A binding site that mixes greasy side chains with charged ones poses a double problem: a partner must cover the nonpolar surface without stranding polar groups away from water. Such a site, made of strand, helix and loop residues, lies on a BrnT family toxin from Acetobacteraceae. The binder here is a nanobody, and all structures and binding effects described are computed, not measured.

Target sequence: MFDWDDAKSDRCFAERGFDFAYAARLFLGDVLERVDDRHDYGETRIQAAGQIDGRPFMVVYTQRDDVTWIISARFMHQKEWNRWQE

Starting nanobody: QVQLVESGGGSVQAGGSLRLSCAASGSGFSILISGWYRQAPGKQRELVAAITSTGGTSYADFVKGRFTISRDNAKNTVYLQMNSLKPEDTAVYYCKAVVQFRSQPLERYDYWGQGTQVTVSS

Predicted starting complex, target first:
């Protein structure tokens, strides 16, 4: 199941024009994933890159048993999306 | 092992209604997200509606409030209520489920149903 911090989702909506419920649609399609090891978060964080309605998005999540916890979501720049597909 | 079986398709006149069902069978899984897609002859398959495990829904722009996606967790079943049907809604409708197995919580698996025909005549 999906879950997230509601305040983070509300800020994403206010700042970027979509919330985490919308971003969760990423997982319906094909997704490219990398472990986010830039820091010791105390948990494994995963970067998921994919498309929603043909537009590239990045979702960072952590898996907590059967809960896919969405941490952040943003549009991807086209150059970034192209590099993920190489 | 998961199987998806669609039902509820058929022929109706324009303005009519149909309710599609997608029942998931198997064990040891949970559904993360489900979607209804459609494909008309000579066209690409397109997303119609999606629903998450938490009940969040989204719809393609062409739906314009005519369709409603819902789920029954006790039956592992996802529904598409289609109202005010138009001839351009004629297509084979497919359900898709993205599942997680408890034994492999970081893995996601995609399953598709066989499709159900919806035909809307003027």
């Amino acid at each position: 199941m999906f879950d997230w911090d509601d305040a983070k989702s509300d800020r994403c909506f206010a700042e970027r024009g979509f919330d985490f419920a919308y971003a969760a649609r990423l997982f319906l399609g094909d997704v490219l994933e990398r472990v986010d090891d830039r820091h010791d978060y105390g948990e494994t964080r995963i970067q998921a890159a994919g498309q929603i309605d043909g537009r590239p998005f990045m979702v960072v999540y952590t898996q907590r048993d059967d809960v896919t916890w969405i941490i952040s979501a943003r549009f991807m720049h086209q150059k970034e999306w192209n590099r993920w597909q190489e | 092992q998961v199987q998806l079986v669609e039902s509820g398709g058929g022929s109706v006149q324009a303005g009519g209604s149909l309710r599609l069902s997608c029942a998931a069978s198997g064990s040891g899984f949970s559904i993360l997200i489900s979607g209804w897609y459609r494909q008309a002859p000579g066209k690409q398959r397109e997303l119609v509606a999606a629903i998450t495990s938490t009940g969040g829904t989204s719809y393609a722009d062409f739906v314009k409030g005519r369709f409603t996606i819902s789920r029954d967790n006790a039956k592992n079943t996802v529904y598409l209520q289609m109202n005010s049907l138009k001839p351009e809604d004629t297509a084979v409708y497919y359900c898709k489920a993205v599942v997680q197995f408890r034994s492999q919580p970081l893995e996601r698996y995609d399953y598709w149903g066989q499709g159900t025909q919806v035909t809307v005549s003027s």

Residues are numbered sequentially along each chain, not by an antibody scheme. Each round makes one or more swaps in the parent, the best design so far.

## Round 1: S53->V

If the binder is given S53->V, it is predicted to bind far worse. In CDR2, S53 rests against the target's M1 and hydrogen-bonds to the backbone of F2. Valine has no hydroxyl and is branched, either of which may matter, but the variant cannot be placed reliably. The parent stays.

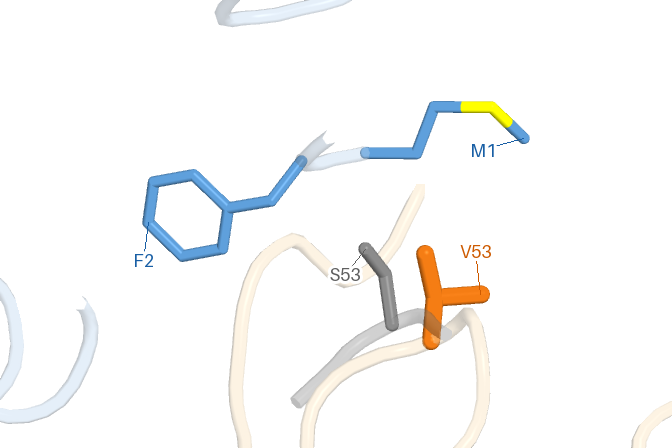
The S53->V swap near target M1 and F2, with the old side chain gray, the new one orange and target residues blue. Here and below, any dashes link polar atoms that lie close in one sampled model; the description keeps to bonds found in a majority of the models.

## Round 2: I33->F

Once I33->F is introduced, the predicted interaction weakens sharply. I33, in CDR1, lies against the target's F2 and L28. Phenylalanine is also hydrophobic, yet no dependable binding geometry emerges, suggesting that shape matters here. Isoleucine is retained.

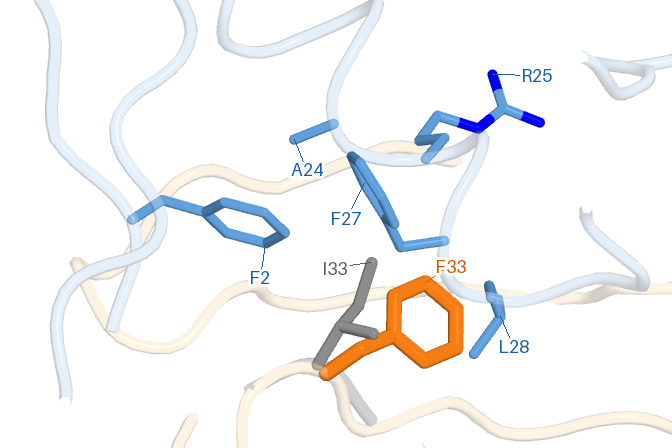
I33->F laid onto the parent's pose, among target F2, A24, R25, F27 and L28.

## Round 3: S53->W

With S53->W, predicted binding deteriorates. Tryptophan still meets the target's M1, but the hydrogen bond to F2 disappears, and the binder's T54 loses touch with F2. Both replacements suggest that a small hydroxyl-bearing residue suits this spot, and serine stays.

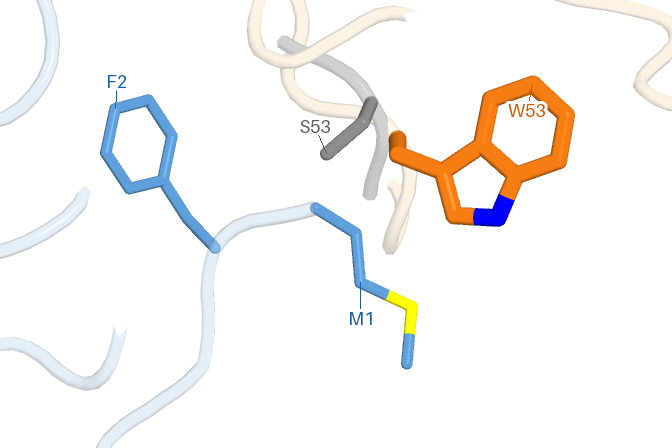
S53->W beside target M1 and F2.

## Round 4: S34->T/T54->S

The pair S34->T/T54->S yields a tighter predicted binder. Position 34, in CDR1, only grazes the target's L28 before and after. In CDR2, T54 lies against target F2, whereas S54 merely brushes F2 and W4. These contacts do not explain the gain, and neither swap can be credited alone. Both enter the new parent.

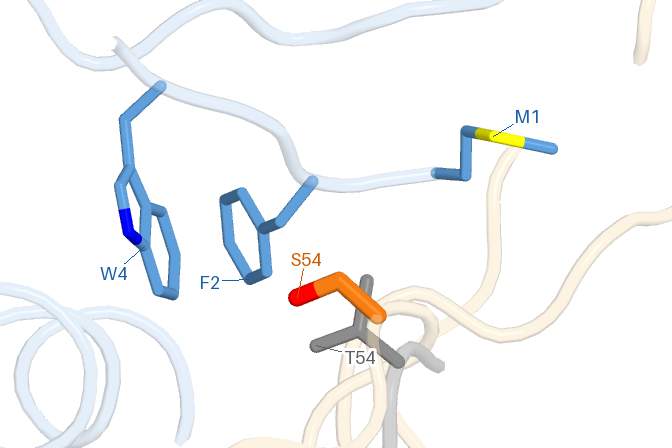
The T54->S swap near target M1, F2 and W4.

## Round 5: T52->L

The model says T52->L leaves the interface about as strong as before. In CDR2, threonine contacts the target's F2, and leucine adds A21 and A24. However, binder I33 loses target A24, binder L47 loses target R25, and S53 loses its hydrogen bond. Gains and losses plausibly cancel, and the swap is not kept.

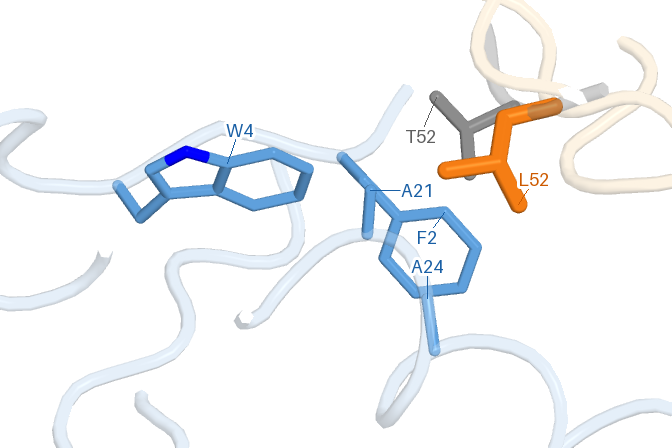
T52->L among target F2, W4, A21 and A24.

## Round 6: S58->G

Per the model, S58->G probably lowers affinity greatly. S58, in CDR2, lies against the target's R25 and hydrogen-bonds to it. Glycine removes the side chain and loosens the backbone, and either could account for the variant's uncertain placement. The parent is unchanged.

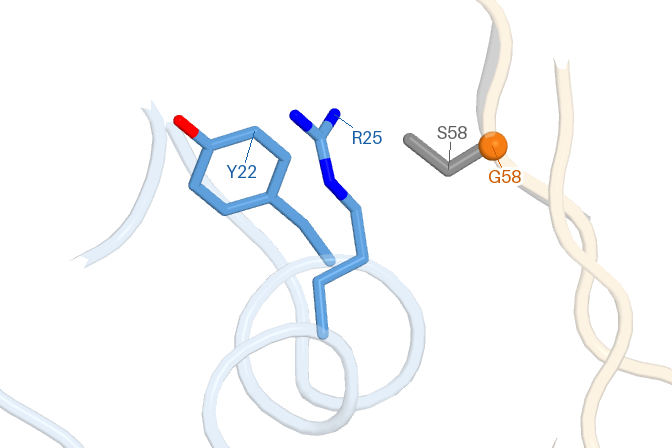
S58->G laid onto the parent's pose, near target Y22 and R25.

## Round 7: T52->V

Given T52->V, the binder is predicted to bind better. Valine keeps threonine's branched shape but trades the hydroxyl for a methyl group, holding the target's F2 and adding W4. It appears to supply nonpolar surface to these rings without the disturbance caused by the longer leucine. This variant becomes the parent.

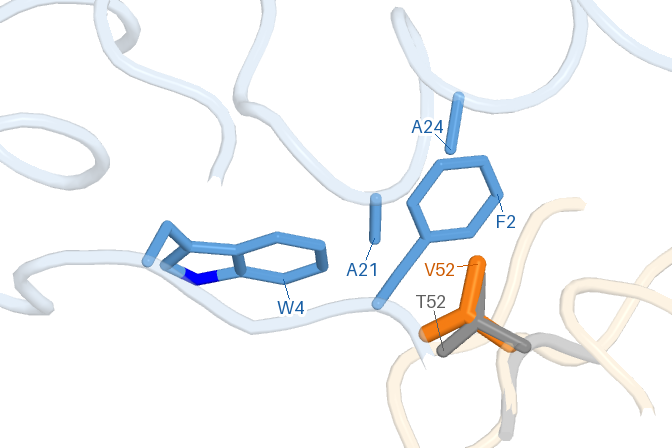
T52->V among target F2, W4, A21 and A24.

## Round 8: S58->R

Once S58->R is made, the modelled interaction becomes much weaker. A long, positive side chain replaces the serine that bonds to the target's R25, itself positive. Repulsion or crowding is plausible, though no trustworthy pose is available to show either. Serine remains.

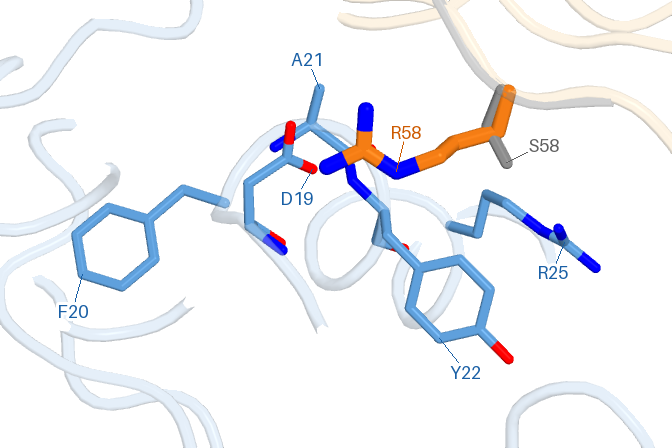
S58->R laid onto the parent's pose, near target D19, A21, Y22 and R25.

## Round 9: V98->P/P105->A

With V98->P/P105->A, both in CDR3, computed binding declines. V98 sits against the target's L28, while proline only skims F27 and L28. P105 lightly touches target Q63 and D65, and alanine makes no lasting contact. Poorer coverage of L28 or an altered loop shape could be responsible, but the swaps are not separated. Neither is kept.

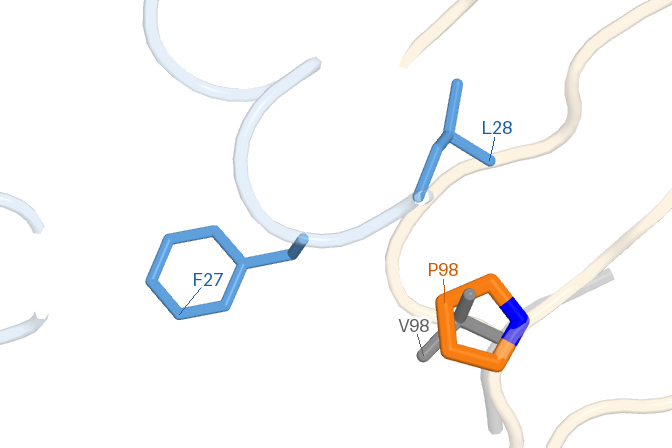
The V98->P swap beside target F27 and L28.

## Round 10: S54->F/S58->Q

The combination S54->F/S58->Q gives a far looser predicted binder. F54 spreads over the target's M1, F2 and D3, and Q58 over A21, Y22 and R25. Yet the hydrogen bond to R25 is gone, and binder I33 leaves target A24. Wider contact need not mean a better fit, although the blame cannot be divided. The parent stands.

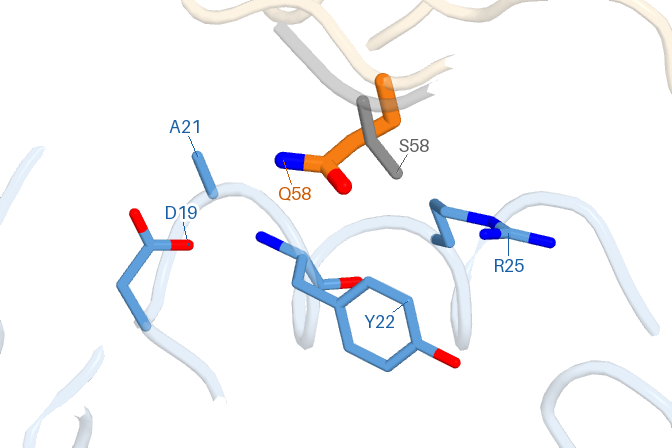
The S58->Q swap near target D19, A21, Y22 and R25.

## Round 11: I33->F

The model says I33->F, now in the updated parent, greatly weakens the interface. Isoleucine here nestles among the target's F2, A24, R25 and L28. As in round 2, the variant has no reliable placement, consistent with a space unsuited to a rigid ring. It is discarded.

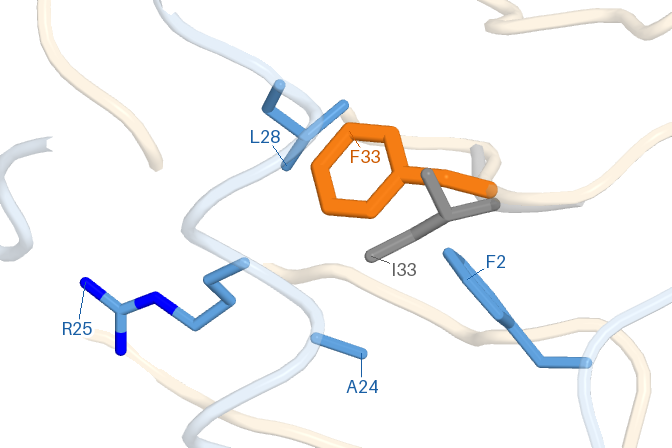
I33->F laid onto the parent's pose, among target F2, A24, R25 and L28.

## Round 12: I33->S

Per the model, I33->S probably reduces affinity drastically. Serine is small and polar, so it would leave uncovered the nonpolar surface around the target's F2 and L28. This remains an inference, since the complex is not predicted with confidence. Isoleucine stays.

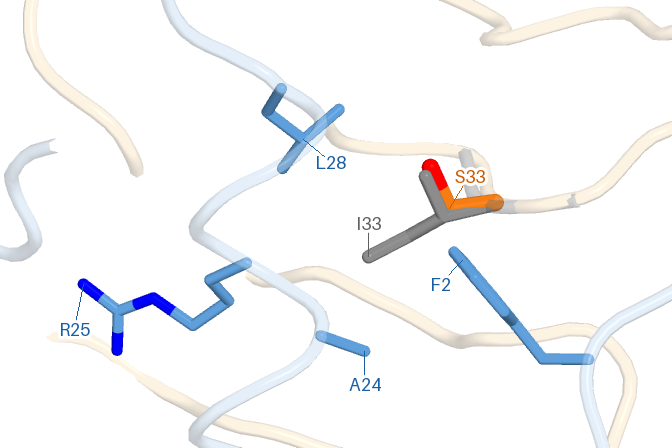
I33->S laid onto the parent's pose, among target F2, A24, R25 and L28.

## Round 13: I33->V

If it carries I33->V, the binder is expected to bind far worse. Valine is just one carbon shorter, yet retains only the target's L28. Binder V52 shifts from F2 and W4 to A24, S54 settles against W4, and L47 loses R25. Isoleucine's exact reach seems to hold the surrounding interface in register, and it is kept.

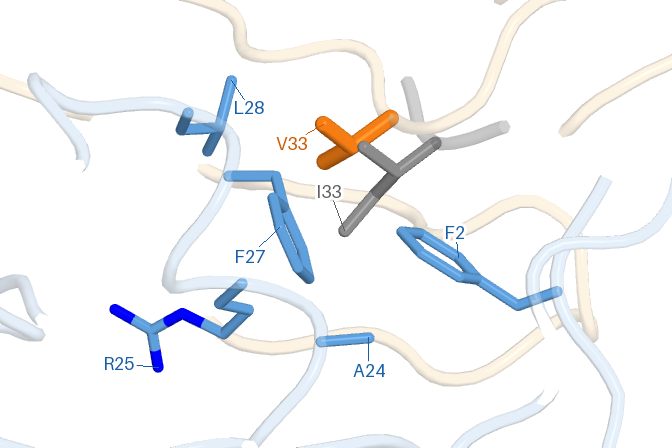
I33->V among target F2, A24, R25, F27 and L28.

## Round 14: K96->V

Once K96->V is introduced, the predicted interaction weakens. K96, in CDR3, hydrogen-bonds to the backbone of the target's L28, which valine can only brush. Binder S58 also leaves target R25 for Y22. Lysine may therefore help position the whole binder, and the parent is retained.

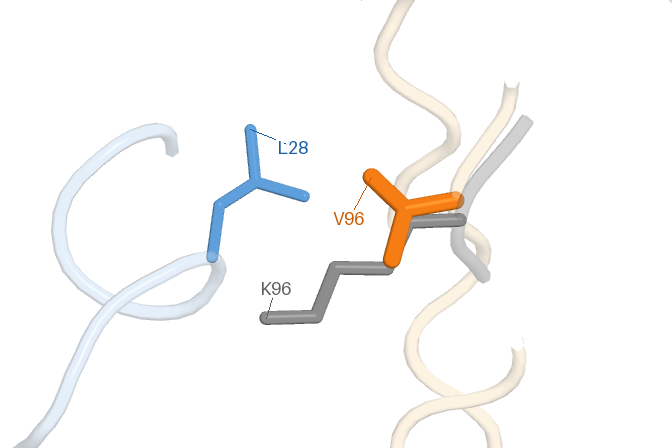
K96->V beside target L28.

## Round 15: R108->L

With R108->L, predicted binding falls steeply. This CDR3 arginine lies against the target's F27, forms a salt bridge with E33 and hydrogen-bonds to Y61. Leucine keeps only a glancing contact with F27, and binder S58 loses R25 too. The site appears to need arginine's length and charged tip, so the swap is dropped.

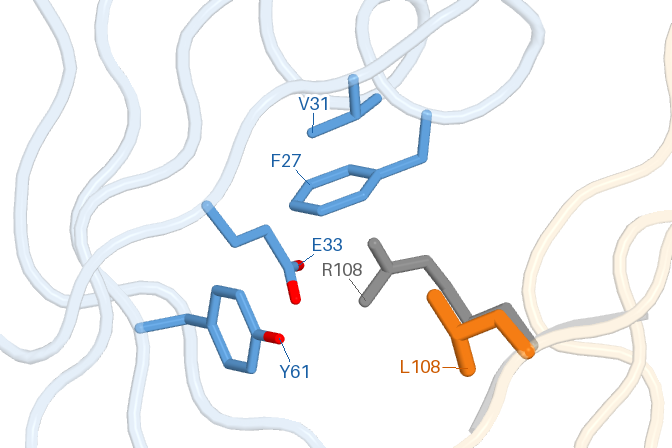
R108->L near target F27, V31, E33 and Y61.

## Round 16: S54->D

The swap S54->D produces a looser binder in the model. Serine only brushes the target's F2 and W4. Aspartate sits against W4 but brings its negative charge close to the target's D3, and binder S58 again loses R25. Repulsion between the acids is a likely cause, and serine stays.

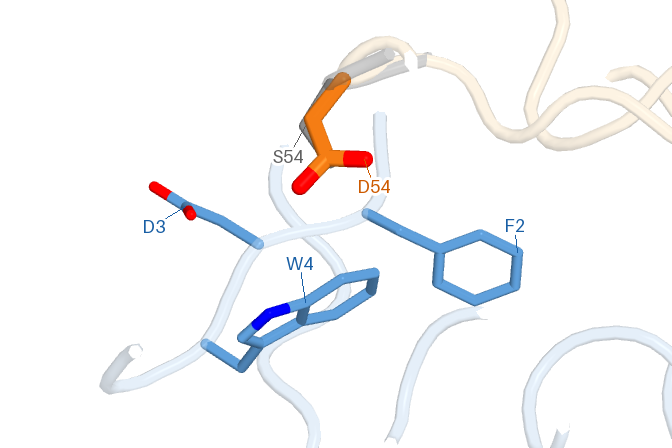
S54->D near target F2, D3 and W4.

## Round 17: K96->R

The model says K96->R weakens the interface. Arginine preserves the charge and the hydrogen bond to the target's L28 backbone, and also leans on L28, but binder S58 no longer sits snugly against target R25. Both swaps at 96 disturb that distant contact, suggesting that lysine's size matters along with its bond. Lysine remains.

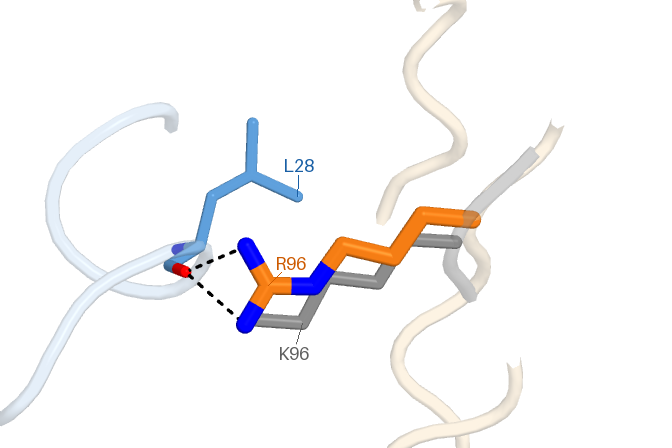
K96->R beside target L28.

## Round 18: P105->N

Per the model, P105->N probably boosts affinity. Proline only grazes the target's Q63 and D65, and asparagine has no persistent target contact, so direct interactions do not explain the gain. Releasing proline's backbone constraint may let CDR3 settle better, an effect that V98->P could have masked in round 9. This variant is the new parent.

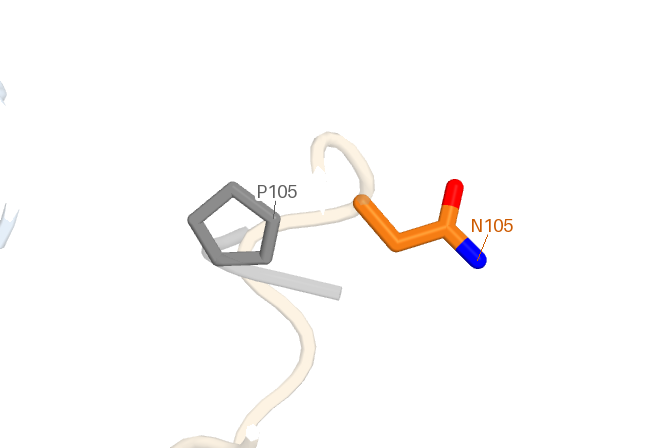
P105->N with the old binder laid onto the new pose, and no target residue near enough to draw.

## Round 19: G35->N

Given G35->N, the binder is predicted to bind much worse. G35, in CDR1, makes faint contact with the target's L28. There may be no room for a side chain here, though the variant's placement is too uncertain to confirm that. Glycine is retained.

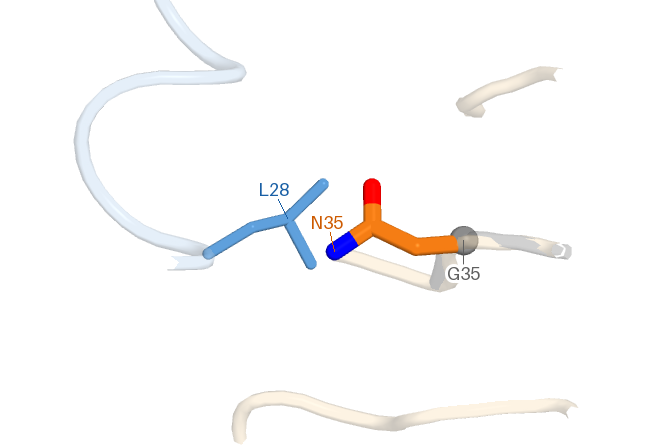
G35->N laid onto the parent's pose, beside target L28.

## The resulting design

The best design is that of round 18, carrying S34->T/T52->V/T54->S/P105->N. It is predicted to bind far better than the starting nanobody, with a confidently modelled interface.

Final sequence: QVQLVESGGGSVQAGGSLRLSCAASGSGFSILITGWYRQAPGKQRELVAAIVSSGGTSYADFVKGRFTISRDNAKNTVYLQMNSLKPEDTAVYYCKAVVQFRSQNLERYDYWGQGTQVTVSS

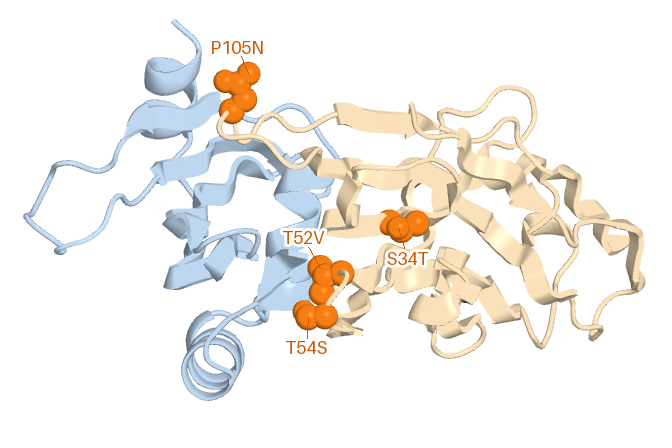
The final complex, with the target pale blue, the binder pale orange and side chains that differ from the start as orange spheres.

The predictions favor closely fitted aliphatic side chains over the target's nonpolar surface: binder I33 against F2, A24 and L28, V52 against F2 and W4, and V98 against L28. Size matters, since neither larger nor smaller residues replace I33, and leucine at 52 brings no net gain.

Around this core they favor specific polar partners. Binder S53 and S54 both hydrogen-bond to the target's F2 backbone in the final model, S58 to R25, and K96 to the L28 backbone. R108 engages target F27, E33 and Y61 together. Further contacts, not tested by swaps, join binder L32 to M1 and F2, L47 and A50 to R25, L106 to Q63, and R102 to D66 through a salt bridge. Asparagine is preferred to proline at 105, apparently for indirect reasons.

The predictions disfavor bulk at binder positions 53 and 58, asparagine in place of G35, an acid beside the target's D3, a positive charge facing its R25, and the loss of K96 or R108. Overall, they favor a binder that fits the hydrophobic patch precisely while keeping its surrounding hydrogen bonds and salt bridges in place.